Edits to a minibinder against a Streptomyces nuclear transport factor 2 family protein

A valine, flanked by an aspartate and a glycine, sits in a short loop between two strands of the target, a nuclear transport factor 2 family protein from the Streptomyces griseus group. An 81-residue helical minibinder was edited against this protein, and each mutant was compared with the best design so far, the incumbent. All structures and binding effects were computed rather than measured, and may be mistaken.

Target sequence: MDPEVAPDTEPAPSLAELAARLVALTARVTELEDELAVRRLIASYGPAVDSGDAAAAGALWTQDAVYDMDVGVLHGSAGISNMVLGTTHQEIIGGGSAHNIGPALIEVEGGRATAVTYSQIFRGDGDSGFYVWRIAANRWELVRNESGWRIAGRLTRLLDGREEAREILGGAVR

Starting binder sequence: MSKAEIAKEVLKVILKHVKDPEVRKAFLEALKEVAEDRGKPVETPFDFLRYFWERLRKRKTLGKGVEQVRNASDEMFELFF

Structure prediction before any mutation:
């Protein structure tokens, strides 16, 4: 552009400048969409297991996922599905239950995410009341594949005074 | 269920899934320690399994039998939860 020519209005952005702005905006939209997808995935766990839908519950997880709890470890989408089909889980939901997952503190990087949540399990008391059965801290590992976001790992520890559960929570705020 | 009944069911799962001698030995030792520990009350399968897995995780031989550990863990959870 000739510096001696000064039009009344600003010159239009170059095609290269518009392309760069589009790339940047697309990247930002992708980051926001990923966080929303991860939030929905985590929030889906309770409804899936409390509805008793073993296939839906298992589908939230990768085939080689690890769900590490105080009382043992479940492996993969198949392990989660089998837990939902199990007699104990069916009795819990039959008596009334809610696997509540608190708001997630999420960090997304590329096709991977980590998250931290509280969780509570509420159960029916046999009358018309409910009680808090378990309270836990959770660290989640999530991955994006061709089918969308899936849970690759969940570390759950009871908030029963032991330090490991508090360390999970503290890690999320630093 | 009594502590003895829980221990018996856990033993069945170990014998079914854990074939490697070193891994099996680690599982059986952890089971024995929990079953014989009179200082920790066991009122539910949850108590027993928590104590069992805490002791088992301290043993260094589990890396040799990752799939056997996985299969045993999955069935113990399904059996009691």
């Amino acid at each position: 552009m000739d510096p001696e020519v000064a039009p009344d209005t600003e010159p239009a952005p170059s095609l290269a400048e518009l392309a760069a702005r589009l790339v940047a905006l697309t990247a930002r939209v992708t980051e926001l969409e990923d966080e929303l997808a991860v939030r929905r995935l985590i929030a889906s766990y309770g409804p899936a297991v409390d509805s008793g839908d073993a296939a839906a519950a298992g589908a939230l997880w990768t085939q080689d996922a690890v769900y590490d709890m105080d009382v043992g470890v479940l492996h993969g989408s198949a392990g989660i599905s089998n837990m939902v089909l199990g007699t104990t889980h069916q009795e819990i939901i039959g008596g009334g239950s809610a696997h509540n997952i608190g708001p997630a503190l999420i960090e997304v990087e590329g096709g991977r995410a980590t998250a931290v949540t509280y969780s509570q399990i509420f159960r029916g008391d046999g009358d018309s009341g409910f009680y808090v059965w378990r309270i836990a801290a959770n660290r989640w590992e999530l991955v994006r594949n061709e089918s969308g976001w899936r849970i690759a790992g969940r570390l759950t520890r009871l908030l029963d005074g032991r330090e490991e559960a508090r360390e999970i929570l503290g890690g999320a705020v630093r | 269920m009594s502590k003895a009944e829980i221990a018996k069911e856990v033993l069945k799962v170990i014998l079914k899934h854990v074939k490697d001698p070193e891994v099996r030995k680690a599982f059986l030792e952890a089971l024995k320690e929990v079953a014989e520990d009179r200082g920790k009350p066991v009122e539910t399968p949850f108590d027993f399994l928590r104590y069992f897995w805490e002791r088992l995780r301290k043993r260094k031989t589990l890396g040799k039998g990752v799939e056997q550990v996985r299969n045993a863990s999955d069935e113990m959870f399904e059996l009691f939860f």

(1) Gly65→Ser altered a binder loop. The starting design had no reliable placement on the target, so none of its residues had assignable contacts. The edit was predicted to leave binding about where it was. The mutant was no easier to place, and the starting design remained the incumbent.

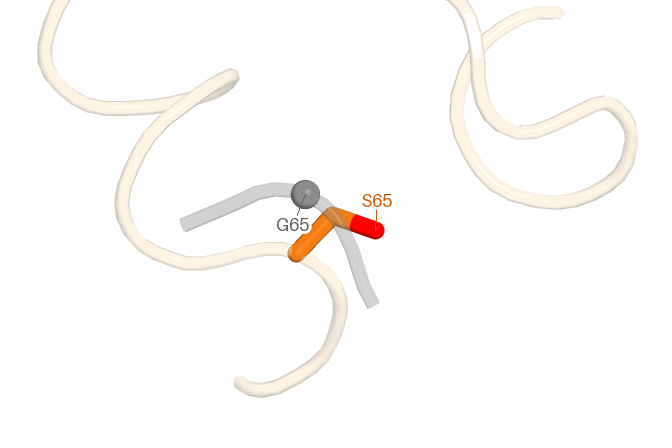
Gly65→Ser, with no target residue near enough to draw; close-ups show the old side chain in gray, the new in orange and target residues in blue. The close-ups each come from a single predicted structure, whose polar contacts are dashed; the description keeps to bonds found in a majority of the models.

(2) Trp53→Phe in the binder's third helix was paired with Arg70→Lys in its fourth. With both edits, engagement with the target was expected to be impaired. Phenylalanine lacks the indole hydrogen-bond donor and lysine the broad guanidinium group, but without a dependable model neither loss could be blamed. The pair was dropped.

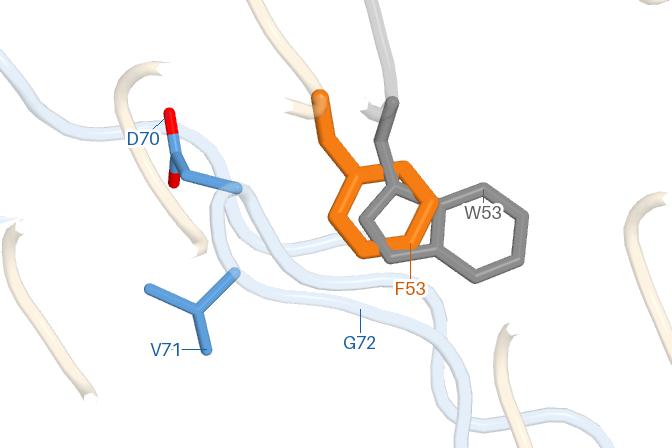
Trp53→Phe, with target Asp70, Val71 and Gly72.

(3) Phe46→Asn and Arg57→Glu both fell in the third helix. Together they appeared, in the prediction, to impair binding, and were discarded. One removed an aromatic ring and the other reversed a charge, but the position of the binder was too uncertain to say which mattered.

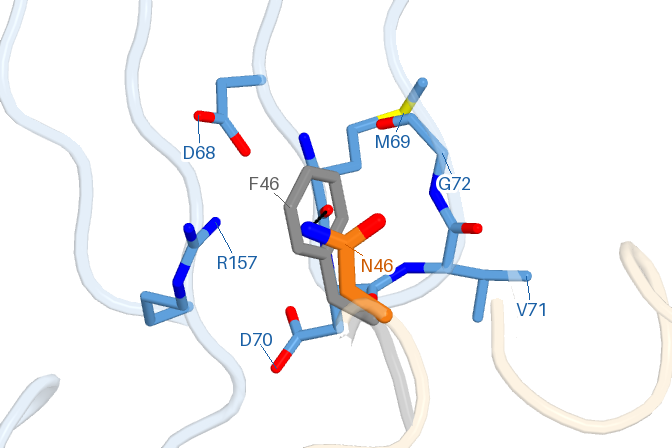
Phe46→Asn, with the old binder laid onto the new pose, near target Asp68 to Gly72 and Arg157.

(4) Leu15→Glu put a charge in place of a hydrophobic side chain in the first helix. Mutant and incumbent were predicted to bind about equally. No convincing complex emerged, and the incumbent stayed.

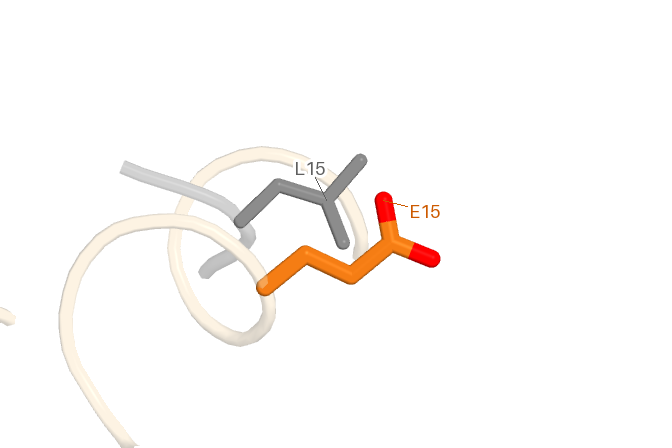
Leu15→Glu, with no target residue within drawing range.

(5) Ser73→Gly and Phe77→Asp changed the fourth helix. Predicted binding under these edits was impaired, and neither was kept. Glycine tends to destabilize helices and aspartate cannot replace a ring's hydrophobic surface, although the unsettled model could confirm neither explanation.

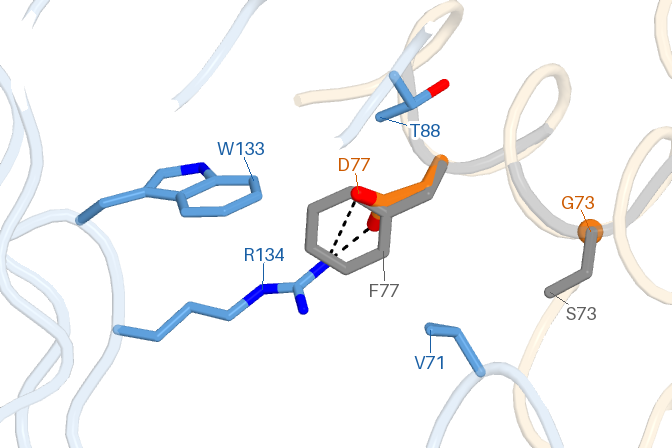
Phe77→Asp and Ser73→Gly, with the old binder laid onto the new pose, near target Val71, Thr88, Trp133 and Arg134.

(6) Arg57→Tyr exchanged a positive side chain in the third helix for an aromatic one. The binder's modelled hold on the target loosened. There were still no trustworthy contacts to interpret, but this single edit suggested that the arginine was useful, and it was retained.

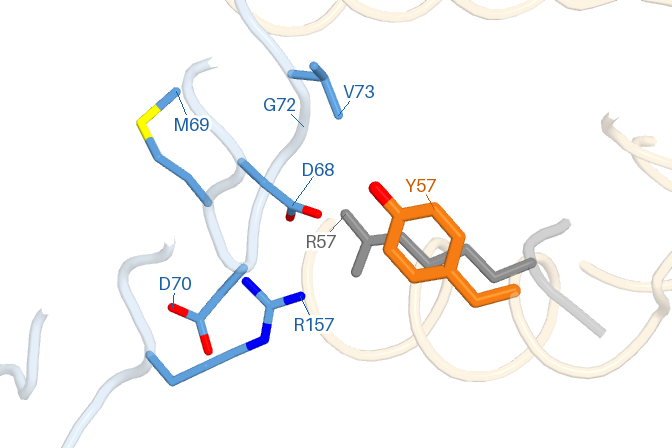
Arg57→Tyr, with target Asp68, Met69, Asp70, Gly72, Val73 and Arg157.

(7) Leu15→Glu returned, now with Glu54→Ala in the third helix. This pair was predicted to improve binding and became the incumbent, the first with a credible placement. Binder Glu15 made no persistent target contact, while Ala54 grazed target Arg162. Because Leu15→Glu alone had changed little, Glu54→Ala was the likelier cause, though it was never tested separately. Losing an acid beside an arginine is not an obvious gain; perhaps the small, helix-favoring alanine allowed a closer approach.

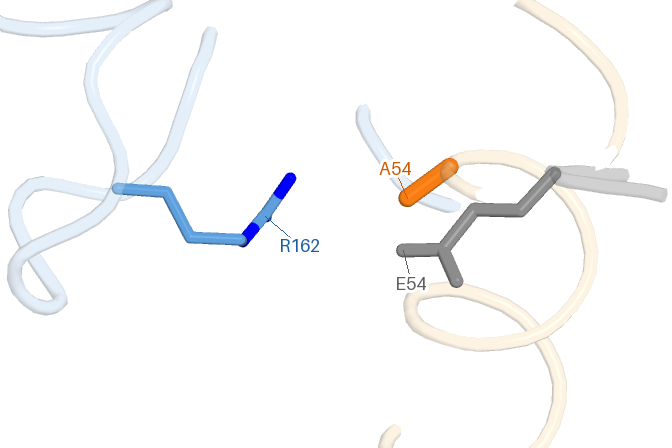
Glu54→Ala, with target Arg162.

(8) Leu49→Asn was combined with Phe81→Ser at the binder's C terminus. Both original side chains had rested against target Val71, and Phe81 had also touched target Thr88 and hydrogen-bonded to it through the backbone. Engagement was expected to be severely impaired. The mutant lost its defined placement and was rejected. Two polar replacements probably stripped hydrophobic cover from Val71, but their separate costs were unknown.

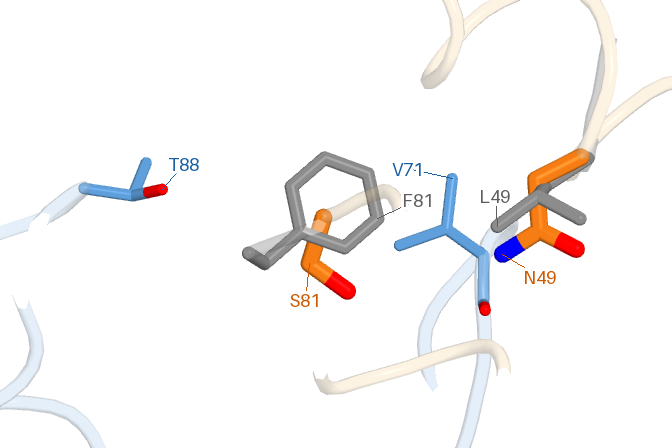
Phe81→Ser and Leu49→Asn, laid onto the earlier design's pose, with target Val71 and Thr88.

(9) Arg70→Glu and Phe77→Tyr were made together. Binder Arg70 had lain against target His75, and Phe77 against target Met69, Val71 and Leu74. The pair appeared to have little effect on computed binding and was not adopted. Glu70 still met His75, while Tyr77 kept the ring's contacts and added target Met83. Similar packing might explain the tie, although opposing effects could also have cancelled.

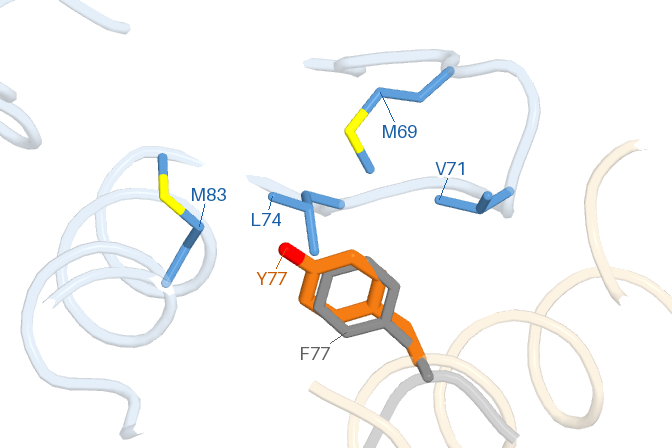
Phe77→Tyr, with target Met69, Val71, Leu74 and Met83.

(10) Leu49→Phe enlarged a third-helix side chain that had touched target Val71. Set against the incumbent, the mutant was predicted to bind more tightly, and it took over. Phe49 met the same valine, while binder Phe77 lost its contact there. The broader ring presumably covered this hydrophobic loop residue better than leucine had.

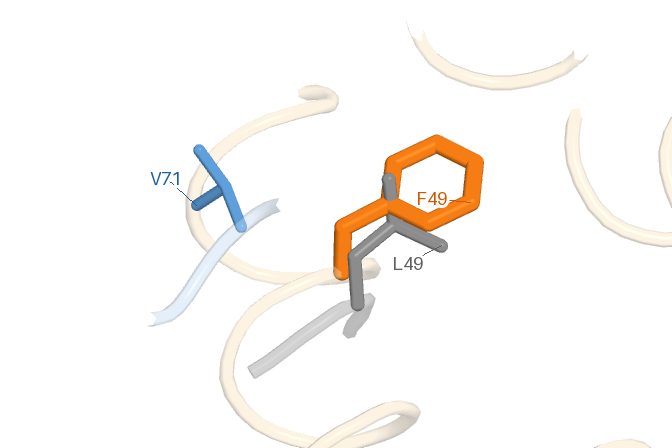
Leu49→Phe, with target Val71.

(11) Arg57→Leu replaced a residue that had formed a salt bridge with target Glu164 and leaned on target Arg157, despite the nearby positive charges of Arg157 and Arg162. Predicted binding was greatly impaired, and the arginine stayed. The mutant could no longer be placed with confidence. Leucine, like the tyrosine and glutamate tried earlier, offered no positive charge to Glu164, which suggested that the salt bridge outweighed the local repulsion.

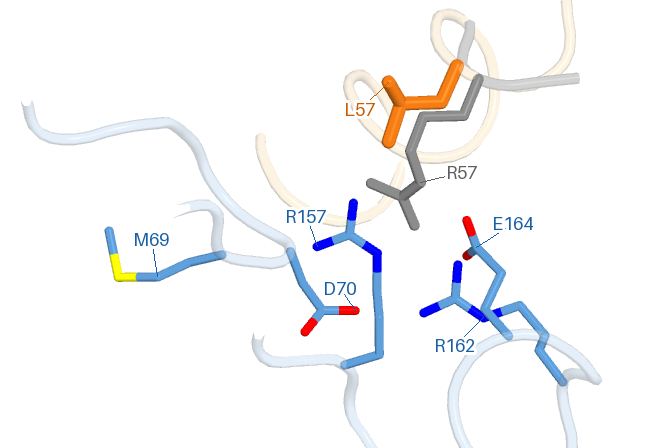
Arg57→Leu, laid onto the earlier design's pose, with target Met69, Asp70, Arg157, Arg162 and Glu164.

(12) Phe77→Met substituted a flexible side chain for the ring that had sat against target Met69 and Leu74. The modelled hold on the target was essentially unchanged, so the incumbent stood. Met77 lay instead on target Val71 and Gly72, and binder Asp74 gained a hydrogen bond to target His75. The new contacts may have compensated for the old.

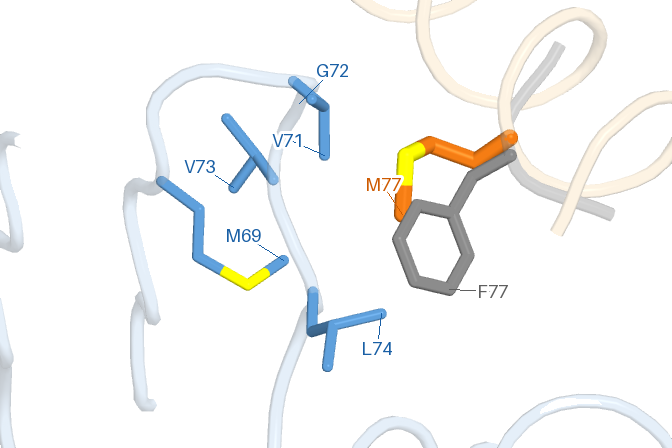
Phe77→Met, with target Met69 and Val71 to Leu74.

(13) Phe46→Met was paired with Asp47→Pro. Binder Phe46 had contacted target Val71, Arg134 and Leu158, whereas Asp47 had no lasting partner on the target. These edits were predicted to impair binding severely and were discarded. No dependable complex remained. Loss of the ring or distortion of the third helix by proline could each have been responsible.

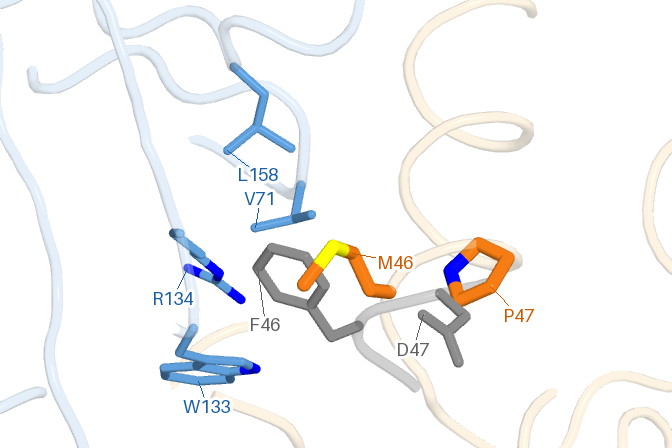
Phe46→Met and Asp47→Pro, with target Val71, Trp133, Arg134 and Leu158.

(14) Gly65→Ser was tried again, alongside Ser73→Asn. Binder Gly65 had made no regular target contact, and Ser73 had only brushed target Gly72 and Val73. Engagement was expected to be enhanced, and both edits were carried forward. Ser65 stayed clear of the target, but Asn73 settled against Val73 and hydrogen-bonded to its backbone. The longer amide probably reached a strand that serine could not. Gly65→Ser had been neutral alone, though only in the starting design, so crediting Asn73 remained an inference.

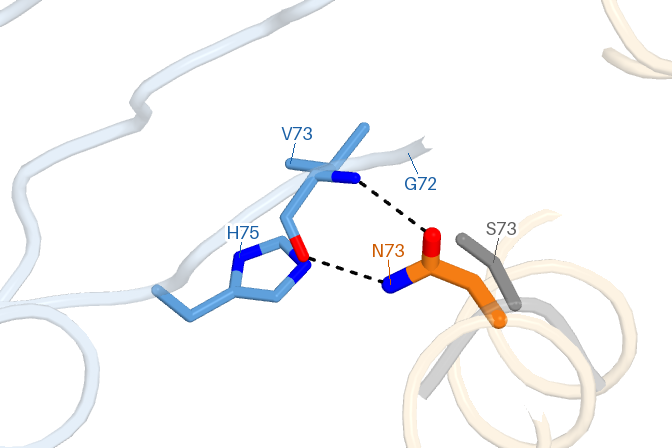
Ser73→Asn, with target Gly72, Val73 and His75.

(15) Phe46→Trp enlarged a ring that now lay among target Val71, Thr88 and Trp133. The edit appeared to impair computed binding and was not kept. Trp46 retained Val71 and Trp133 but lost Thr88, while binder Phe77 picked up contacts with target Val71 and Gly72. The indole may have been too bulky to seat as phenylalanine had.

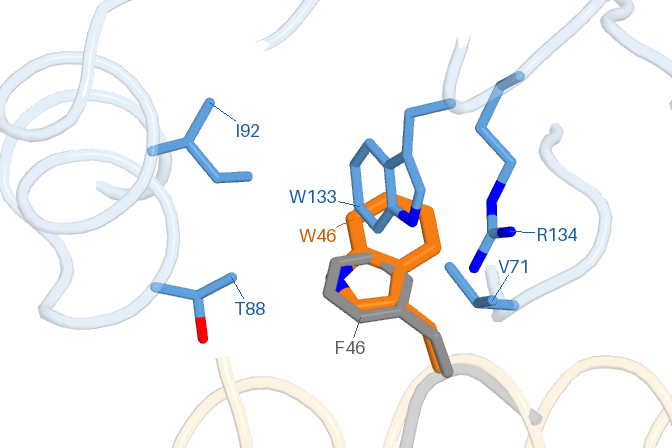
Phe46→Trp, with target Val71, Thr88, Ile92, Trp133 and Arg134.

(16) Phe49→Leu was combined with Phe81→His. Both rings had covered target Val71, and Phe81 had also lain against target Thr88, with backbone hydrogen bonding to it. The mutant was predicted to bind far more weakly than the incumbent and was rejected. Its placement became uncertain. Leu49 had supported a defined complex before, which cast suspicion on the more polar histidine, but this pair could not separate the two effects.

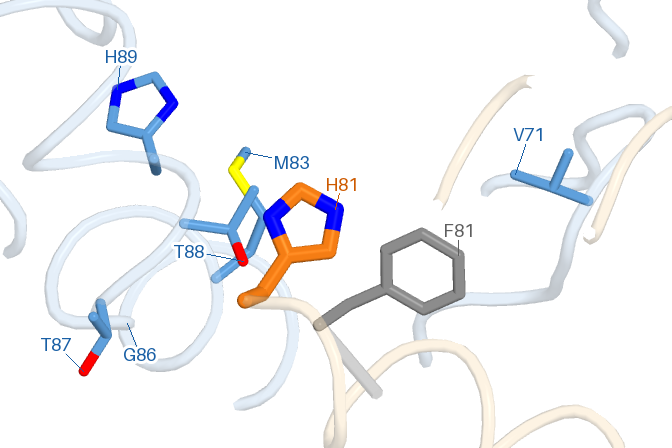
Phe81→His, with target Val71, Met83 and Gly86 to His89.

(17) Phe77→Tyr was made alone, on a ring that had contacted target Met69 and Leu74. Predicted binding was greatly impaired, and phenylalanine stayed. Tyr77 kept both contacts, but binder Arg57 lost its salt bridge to target Glu164, instead pairing with target Asp68 and hydrogen-bonding to the backbone of target Met69. That rearrangement may have been the cost. Since tyrosine had been tolerated alongside Arg70→Glu in an earlier incumbent, its effect seemed to depend on the surrounding sequence.

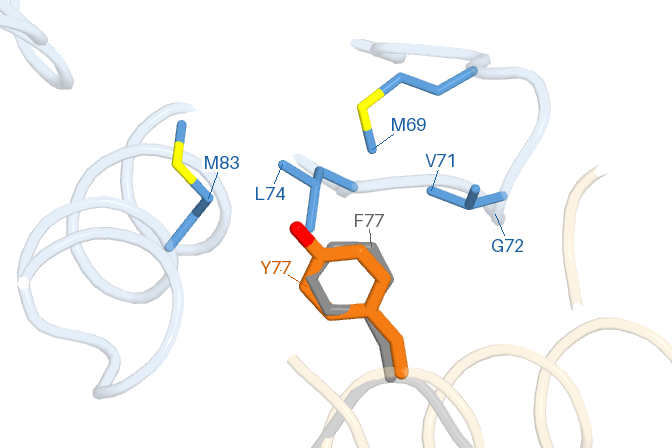
Phe77→Tyr, with target Met69, Val71, Gly72, Leu74 and Met83.

(18) Thr61→Val replaced a hydroxyl with a methyl group in a binder loop that had no steady target contact at this position. The modelled hold on the target tightened, and the edit was kept. Val61 made no persistent contact either, so the interface did not explain the gain; an effect on the binder's own loop was possible.

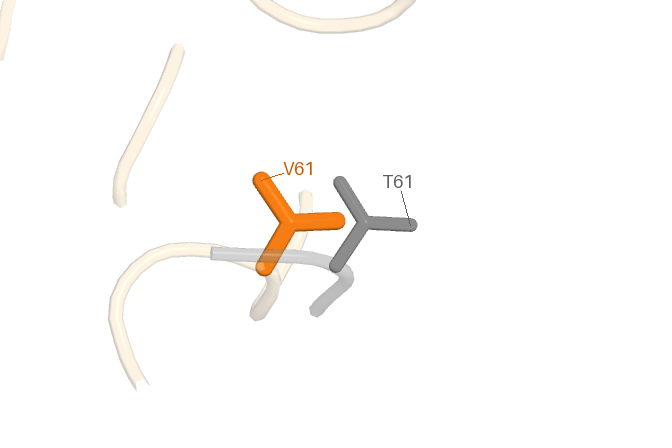
Thr61→Val, with no target residue close enough to draw.

Mutant 18 was the best design overall, with a confidently modelled interface and far better predicted binding than the start. It carried Leu15→Glu, Leu49→Phe, Glu54→Ala, Thr61→Val, Gly65→Ser and Ser73→Asn.

Final binder sequence: MSKAEIAKEVLKVIEKHVKDPEVRKAFLEALKEVAEDRGKPVETPFDFFRYFWARLRKRKVLGKSVEQVRNANDEMFELFF

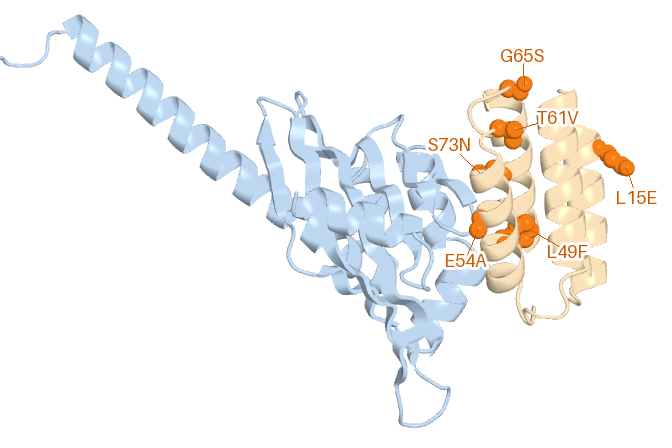
The final complex, with the target in pale blue, the binder in pale orange and side chains that differ from the start as orange spheres.

The predictions favored an aromatic cluster around target Val71, made of binder Phe46, Phe49, Trp53 and Phe81. Phe46 also reached target Thr88, Trp133 and Arg134, Trp53 hydrogen-bonded to the backbone of Val71, and the backbone of Phe81 bonded to Thr88. Phenylalanine was preferred to leucine at position 49 and to tryptophan at 46. Beside the cluster, position 77 suited a nonpolar side chain, either phenylalanine on target Met69 and Leu74 or methionine on Val71 and Gly72.

Around this core, the models favored binder Arg57 paired with target Glu164, a small residue at 54 beside target Arg162, and asparagine at 73 reaching the backbone of target Val73. Binder Arg50 formed a salt bridge with target Asp160 but was never varied, and valine was preferred at binder position 61 for reasons unknown. The predictions argued against replacing Arg57 and against tyrosine at 77 in the later design. On the weaker evidence of paired edits, they also argued against polar residues in the aromatic cluster and proline in the third helix.